Designing a minibinder against a Swt1-like HEPN domain

The binder covers a largely helical surface on a Swt1-like HEPN domain-containing protein from Actinomycetes. Leucine, valine and other nonpolar side chains make up much of this patch, alongside a few polar and charged groups. The 63-residue minibinder meets it with its second and third helices and the loop leading into the second.

Target sequence: MSDVSSLREWLFKGLTVEAALNDLESDGIAVRASTDPHALQRVMPLEDFSADLRASAMKALPAYLAFHVFENSAREVVSERLAEKLGPEWWDQAASIKLKGKVEGRQKSEGRDRWHMRRGATEIYYTDFGDLASLIQNNWEHFEDLFPDINWVVSRFDELEKSRNIVAHNNLLEAHEVGRITLYLRDWVRQVG

Starting binder sequence: MRTLRETERELWRQARRAKRRGRSPSFILLIAFIIAMEYFGDDPEGVLEFVLDFEEEFFGEED

Predicted starting complex, target first:
């Protein structure tokens, strides 16, 4: 699915699955270490979620959308810059052993839940905010012209990760937090645009 | 940004510029989100509808 209705449905299902996983973990069931939230969407149609859960997800969707588009923008900046500087095999040169292991594990989990691989599926698409910050920090010489300093990047990615975790625990961000996230996105656009 | 029409025109101007400069769809959607937040602020459904409608129109048509 690659159209607009698919994006809207994907976002809504994604956030609803996160809320369901939070409910299970609050009951002491450890599901996130071994479960891809999007795999759960394949077996639970959106219509089966309660009206209260759907209403809560709608209120959180703007923040979730912001995290989604920002994370992908950051992945694209990092991968394009490192490929330019280090060549097509940049991942093996730039990623730490720890990061390679994390990504390999996520790829194996996704492969178990999806029987085919899309062309262009690369390691960078299995990274999160913390991983992206680590890539930038550990390869700073290739990014120093884009950003004012390394702490500018690290502090903003750390703040965004914390805000994402609030939403992932089925908590709404307050208006001032959404405003702050929006300012960080504007700063990002200014730096990389 | 005074009216919705003016806001949409500004978004399309910035989006087309970003596309000409080779920026990704995700970067362009960031711009749309920022502009939507500036106009709709306290209206989360307005923000979502603005961004998703823009995405459909901008990326659903060939330039």
């Amino acid at each position: 699915m690659s159209d607009v209705s698919s994006l809207r449905e994907w976002l809504f299902k994604g956030l609803t699955v996160e809320a369901a996983l939070n409910d299970l973990e609050s009951d002491g069931i450890a599901v996130r270490a071994s479960t891809d939230p999007h795999a759960l969407q394949r077996v639970m149609p959106l219509e089966d979620f309660s009206a209260d859960l759907r209403a809560s997800a709608m209120k959180a969707l703007p923040a979730y959308l912001a995290f989604h588009v920002f994370e992908n923008s950051a992945r694209e900046v990092v991968s394009e810059r490192l490929a330019e500087k280090l060549g097509p095999e940049w991942w093996d040169q730039a990623a730490s052993i720890k990061l390679k292991g994390k990504v390999e594990g996520r790829q194996k989990s996704e492969g178990r839940d999806r029987w085919h691989m899309r062309r262009g599926a690369t390691e960078i698409y299995y990274t999160d905010f913390g991983d992206l910050a680590s890539l930038i920090q550990n390869n700073w010489e290739h990014f120093e012209d884009l950003f004012p300093d390394i702490n500018w990047v690290v502090s903003r990615f750390d703040e965004l990760e914390k805000s994402r975790n609030i939403v992932a625990h089925n908590n709404l961000l307050e208006a001032h937090e959404v405003g702050r996230i929006t300012l960080y996105l504007r700063d990002w656009v200014r730096q990389v645009g | 940004m005074r009216t919705l029409r003016e806001t949409e025109r500004e978004l399309w101007r910035q989006a087309r510029r970003a596309k000409r400069r080779g920026r990704s769809p995700s970067f362009i959607l960031l711009i749309a989100f920022i502009i939507a937040m500036e106009y709709f602020g306290d209206d989360p459904e307005g923000v979502l509808e603005f961004v998703l409608d823009f995405e459909e129109e901008f990326f659903g048509e060939e330039d």

All structures and outcomes here are computed, and none has been tested in the laboratory. Each round makes substitutions in the baseline, the best binder so far.

1. What do R23->V in the loop and I34->P in helix 2 do? Prediction: Binding is expected to be far weaker, and the baseline stays. Binder R23 hydrogen-bonds to the backbone of target G193, while I34 rests against target L185, R186 and V189. The variant cannot be placed reliably. Proline may disrupt the helix, but the two effects are not separated.

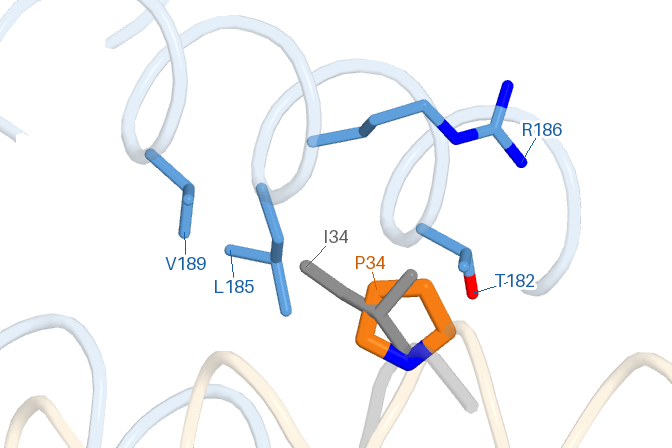
I34->P overlaid on the baseline pose, with the old side chain gray, the new one orange and target T182, L185, R186 and V189 blue. Here and below, any dashes link polar atoms that lie close in one sampled model; only those that persist from model to model count as bonds in the text.

2. How does helix 3 respond to E45->W and L48->W? Prediction: The pair is far inferior by the score and is dropped. In the baseline, E45 touches target M58, and L48 lies against target L61, P62 and L65. No dependable arrangement emerges with the tryptophans, perhaps because one or both are too bulky.

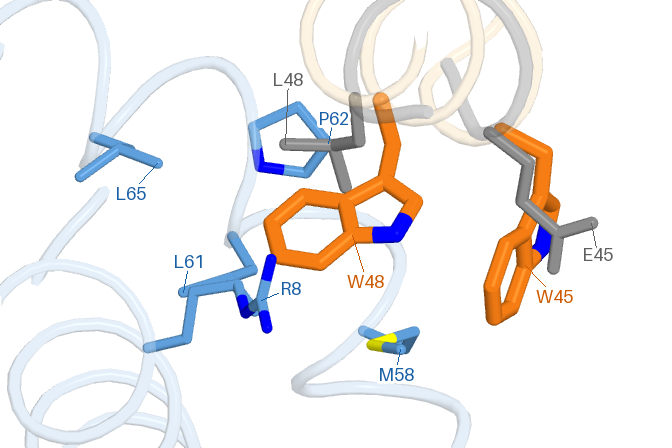
E45->W and L48->W near target M58, L61, P62 and L65.

3. What follows from R23->P in the loop with L30->Y in helix 2? Prediction: Predicted binding is much weaker, so neither is kept. Binder L30 sits among target V69, F70, L185 and V189, a nonpolar setting that may not suit tyrosine's size or hydroxyl. Proline also removes the arginine that reaches target G193. With no trustworthy model of the complex, either could be responsible.

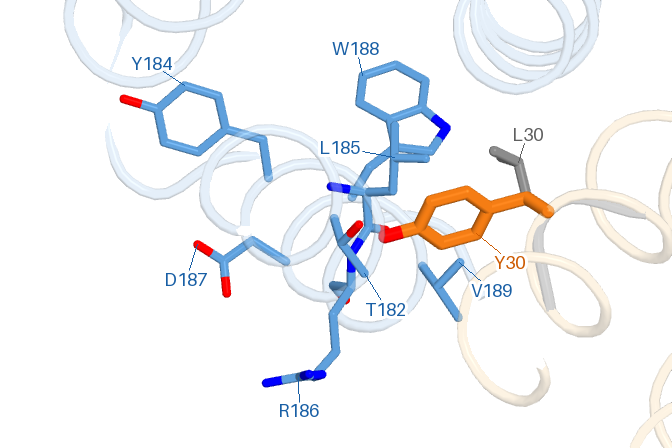
L30->Y overlaid on the baseline pose, near target L185, R186 and V189.

4. What does F33->Y, adding a hydroxyl in helix 2, change? Prediction: The variant is superior by the score and becomes the baseline. Binder F33 contacts target P62, L65, A66 and L185, whereas tyrosine keeps only A66 and L185. Binder L48 also loses target L65. The ring still meets nonpolar surface, but these contacts do not explain the gain.

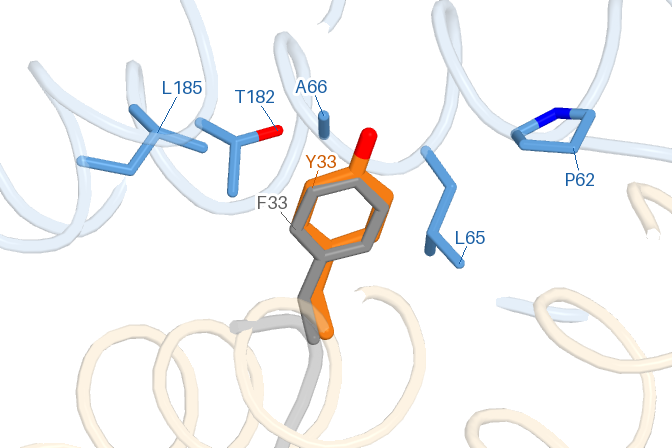
F33->Y beside target P62, L65, A66 and L185.

5. How does E55->L, removing a charge from helix 3, fare? Prediction: This is expected to be a weaker binder, and E55 stays. The glutamate only grazes target V4 and L7, and leucine merely brushes L7. Although binder I31 gains target V189 and binder Y33 gains target P62, the leucine itself seems to find little surface to bury against.

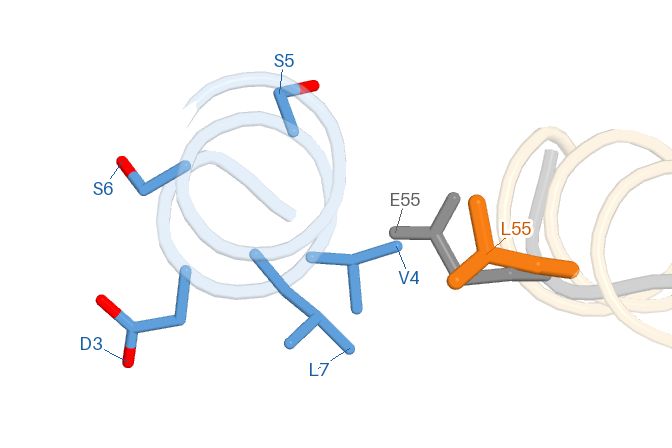
E55->L near target V4 and L7.

6. What happens with F27->M in helix 2? Prediction: The variant is about level by the score, and the baseline stands. Methionine meets target V189, V192 and G193 just as phenylalanine does, while binder R23 and I31 gain contact with target G193 and V189, respectively. An aromatic ring appears unnecessary here.

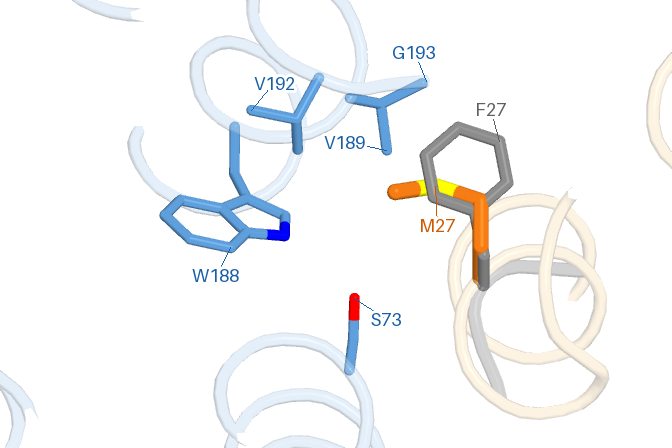
F27->M beside target V189, V192 and G193.

7. What is the effect of E38->W in helix 2? Prediction: Predicted binding is far weaker, so E38 remains. The glutamate forms a salt bridge with target R186. Tryptophan finds no lasting contact, and the binder shifts on the target. Lost charge pairing, added bulk or both could account for this.

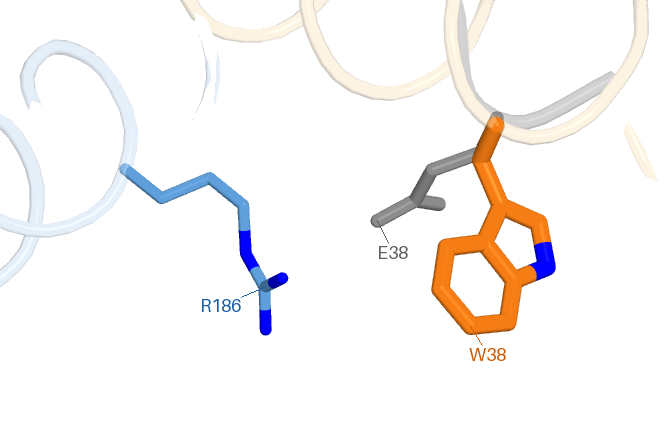
E38->W with target R186.

8. How do S24->H in the loop and L48->Y in helix 3 fare together? Prediction: The pair is inferior by the score and is set aside. Binder S24 hydrogen-bonds to target E76; histidine touches target E76 and R119 without that bond. Binder position 48 keeps target L61 but trades M58 for P62 and L65. The binder moves, gaining contacts that include target W115, while its L30 loses target F70. The lost interactions may outweigh the new ones.

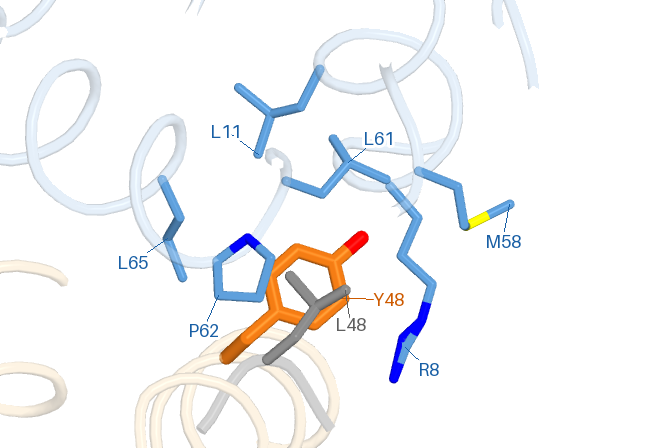
L48->Y among target M58, L61, P62 and L65.

9. What about E38->Y in helix 2? Prediction: A far weaker binder is expected, and the baseline is unchanged. Tyrosine cannot form the salt bridge to target R186, and the variant has no reliable placement. As with tryptophan, a neutral ring seems a poor replacement for the acid.

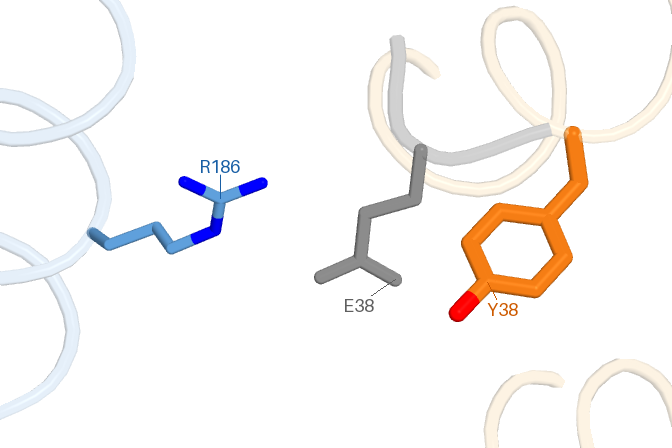
E38->Y overlaid on the baseline pose, with target R186.

10. What does S24->K do in the loop? Prediction: It is far inferior by the score and is not kept. Lysine still touches target E76 and forms a salt bridge with target E80, but serine's hydrogen bond to E76 is gone. A new bond from binder S26 to target E76 does not rescue the design. This suggests that a small hydrogen-bonding residue suits the loop better than a long, positive one.

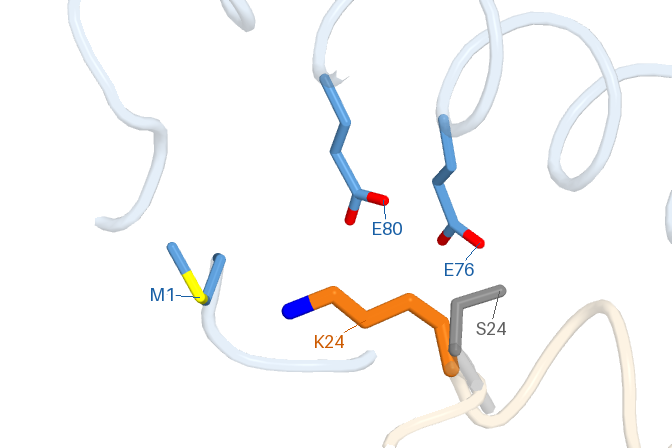
S24->K near target E76 and E80.

11. What comes of F27->L in helix 2 with L52->F in helix 3? Prediction: Predicted binding is stronger, and both enter the baseline. Binder L27 keeps target V189 but gives up V192 and G193. Binder position 52, previously touching only target R8, now also reaches L7 and L65, and binder R23 and I31 gain contact with target G193 and V189. The ring's wider nonpolar reach may help, though neither substitution is tested alone.

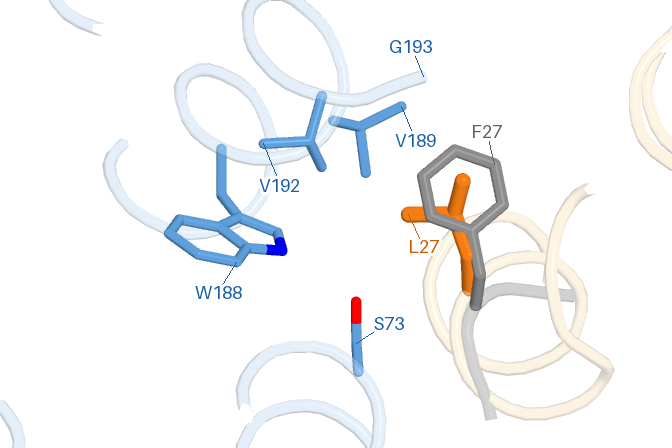
F27->L beside target V189, V192 and G193.

12. How do two tyrosines, R23->Y and F52->Y, perform? Prediction: The variant is expected to be a much weaker binder and is discarded. Baseline R23 bonds to the backbone of target G193, and F52 lies against target L7, R8 and L65. The new complex is too uncertain to show what either tyrosine does.

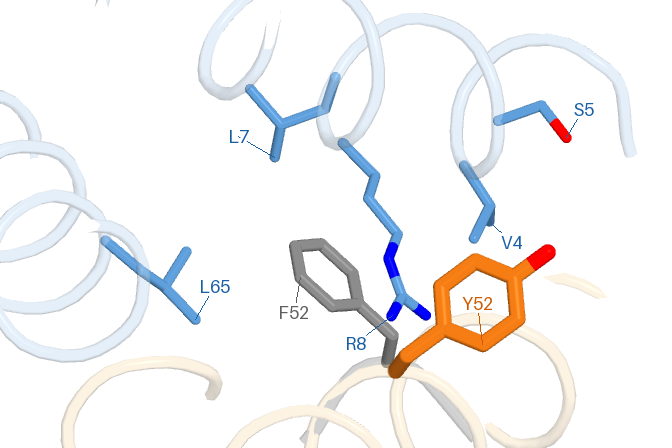
F52->Y overlaid on the baseline pose, near target L7, R8 and L65.

13. What does R23->Y do alone? Prediction: Predicted binding is far weaker, and R23 stays. Again no dependable complex emerges, plausibly because tyrosine cannot reproduce arginine's hydrogen bond to target G193. This substitution could explain the previous round by itself, leaving the effect of F52->Y unknown.

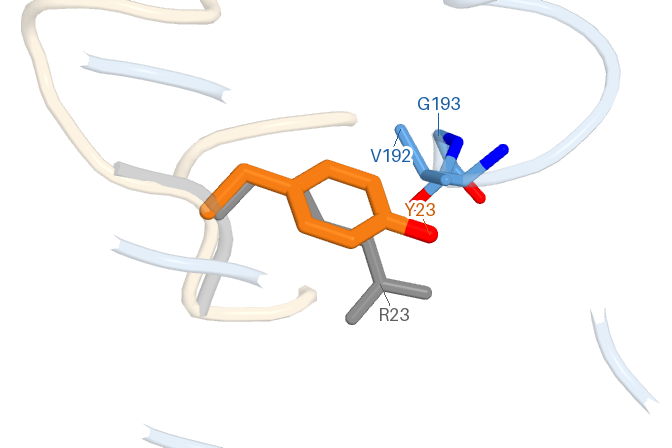
R23->Y overlaid on the baseline pose, near target V192 and G193.

14. How does helix 2 take L27->I and E38->D? Prediction: The result is inferior by the score, and neither is retained. Binder position 27 exchanges target V189 for G193, and binder S24 stops resting against target E76. Aspartate forms a salt bridge with target R186, which E38 only skims in this baseline, so that bridge alone does not ensure a gain.

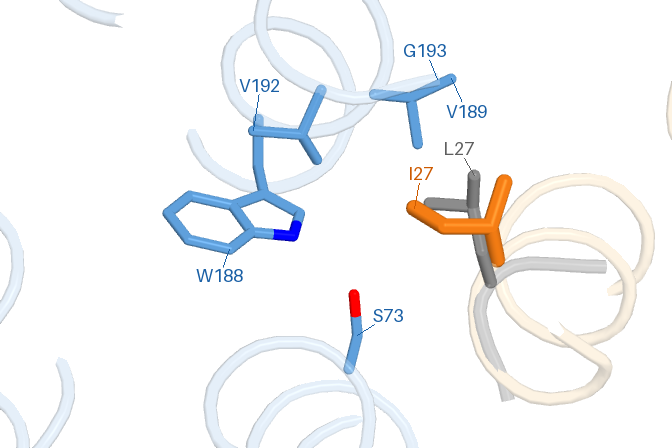
L27->I beside target V189, V192 and G193.

15. What results from the neighboring substitutions S26->Y and L27->A? Prediction: Predicted binding is much weaker, so the baseline holds. Tyrosine adds target V69 to serine's contacts with N72 and S73, but alanine loses target V189 and scarcely reaches S73. Binder S24 loses its packing against target E76, although binder E56 gains a salt bridge with target R8. Crowding at position 26 or a gap at 27 could be the cause.

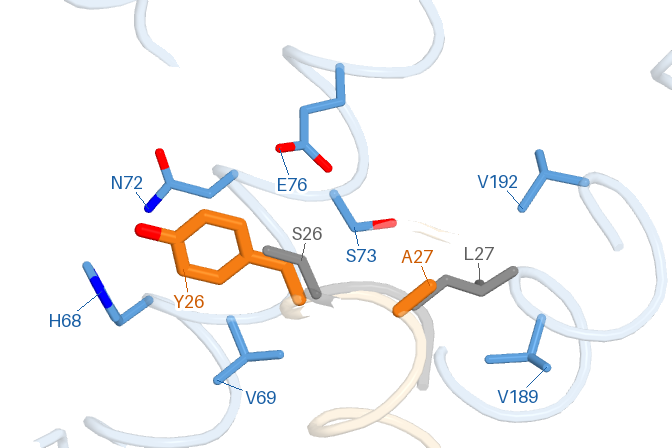
S26->Y and L27->A near target V69, N72, S73, E76 and V189.

16. What happens when S24->Y in the loop accompanies E55->L in helix 3? Prediction: The pair is far inferior by the score and is dropped. Baseline S24 touches target E76, and E55 touches target V4; the variant's placement is unresolved. E55->L is already unfavorable in round 5, and tyrosine may add a penalty for bulk in the loop.

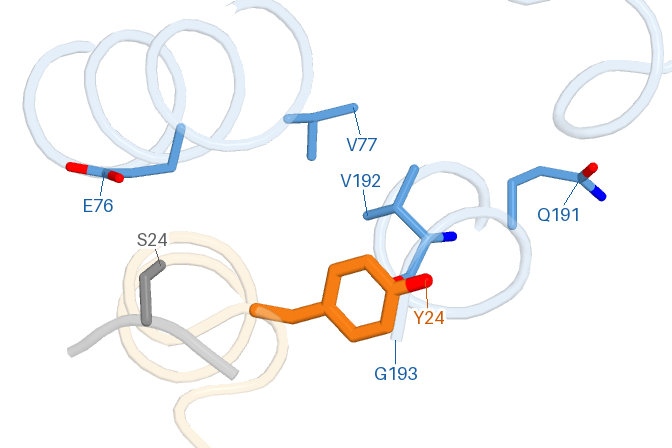
S24->Y overlaid on the baseline pose, near target E76, V77 and G193.

17. What do S26->N in helix 2 and L48->I in helix 3 bring? Prediction: This is expected to be a stronger binder, and both are carried forward. Asparagine keeps target N72 and S73, adds V69 and hydrogen-bonds to E76, while binder S24 no longer packs against that glutamate. Isoleucine keeps target M58, L61 and P62 and adds R8. Nearby, binder P44 gains target M58 and K59, and binder V47 gains target P62. Either the new bond or closer seating of helix 3 could explain the gain.

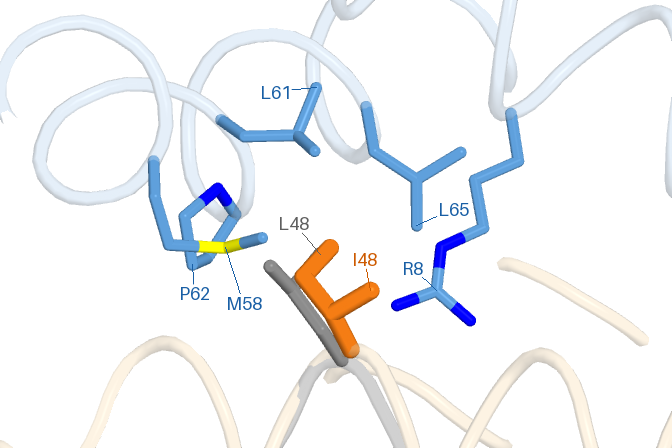
L48->I among target R8, M58, L61 and P62.

The best design overall combines S26->N, L27 from F27->L, F33->Y, L48->I and L52->F. It is far superior to the start by the score, and its interface is predicted with confidence.

Final binder sequence: MRTLRETERELWRQARRAKRRGRSPNLILLIAYIIAMEYFGDDPEGVIEFVFDFEEEFFGEED

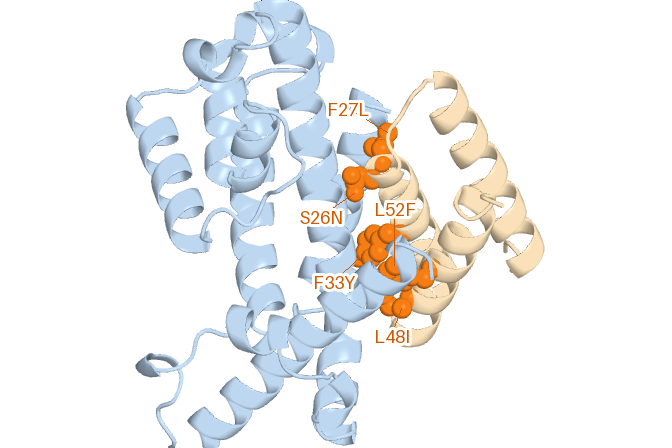
The final complex, with the target pale blue, the binder pale orange and side chains that differ from the start as orange spheres.

What does this target want from a binder? The predictions favor a nonpolar core with specific polar contacts around it. On binder helix 2, aliphatic L27, L29, L30, I31 and I34 cover target V69, F70, L185 and V189. Tyrosine is preferred to phenylalanine at binder position 33, the only gain traced to a single substitution. On helix 3, branched I48 and aromatic F52 cover target L7, R8, M58, L61, P62 and L65, though each shares its credit with a partner substitution.

Among polar contacts, the predictions favor binder R23 for the backbone of target G193, compact hydrogen-bonding residues at binder positions 24 and 26 for target E76, and binder E38 opposite target R186. They disfavor tyrosine at binder position 23, lysine at 24, aromatic rings at 38 and leucine at 55. Paired substitutions suggest, less firmly, avoiding other large residues at 24, proline within helix 2, alanine at 27, and bulky rings at 26, 30 and 48.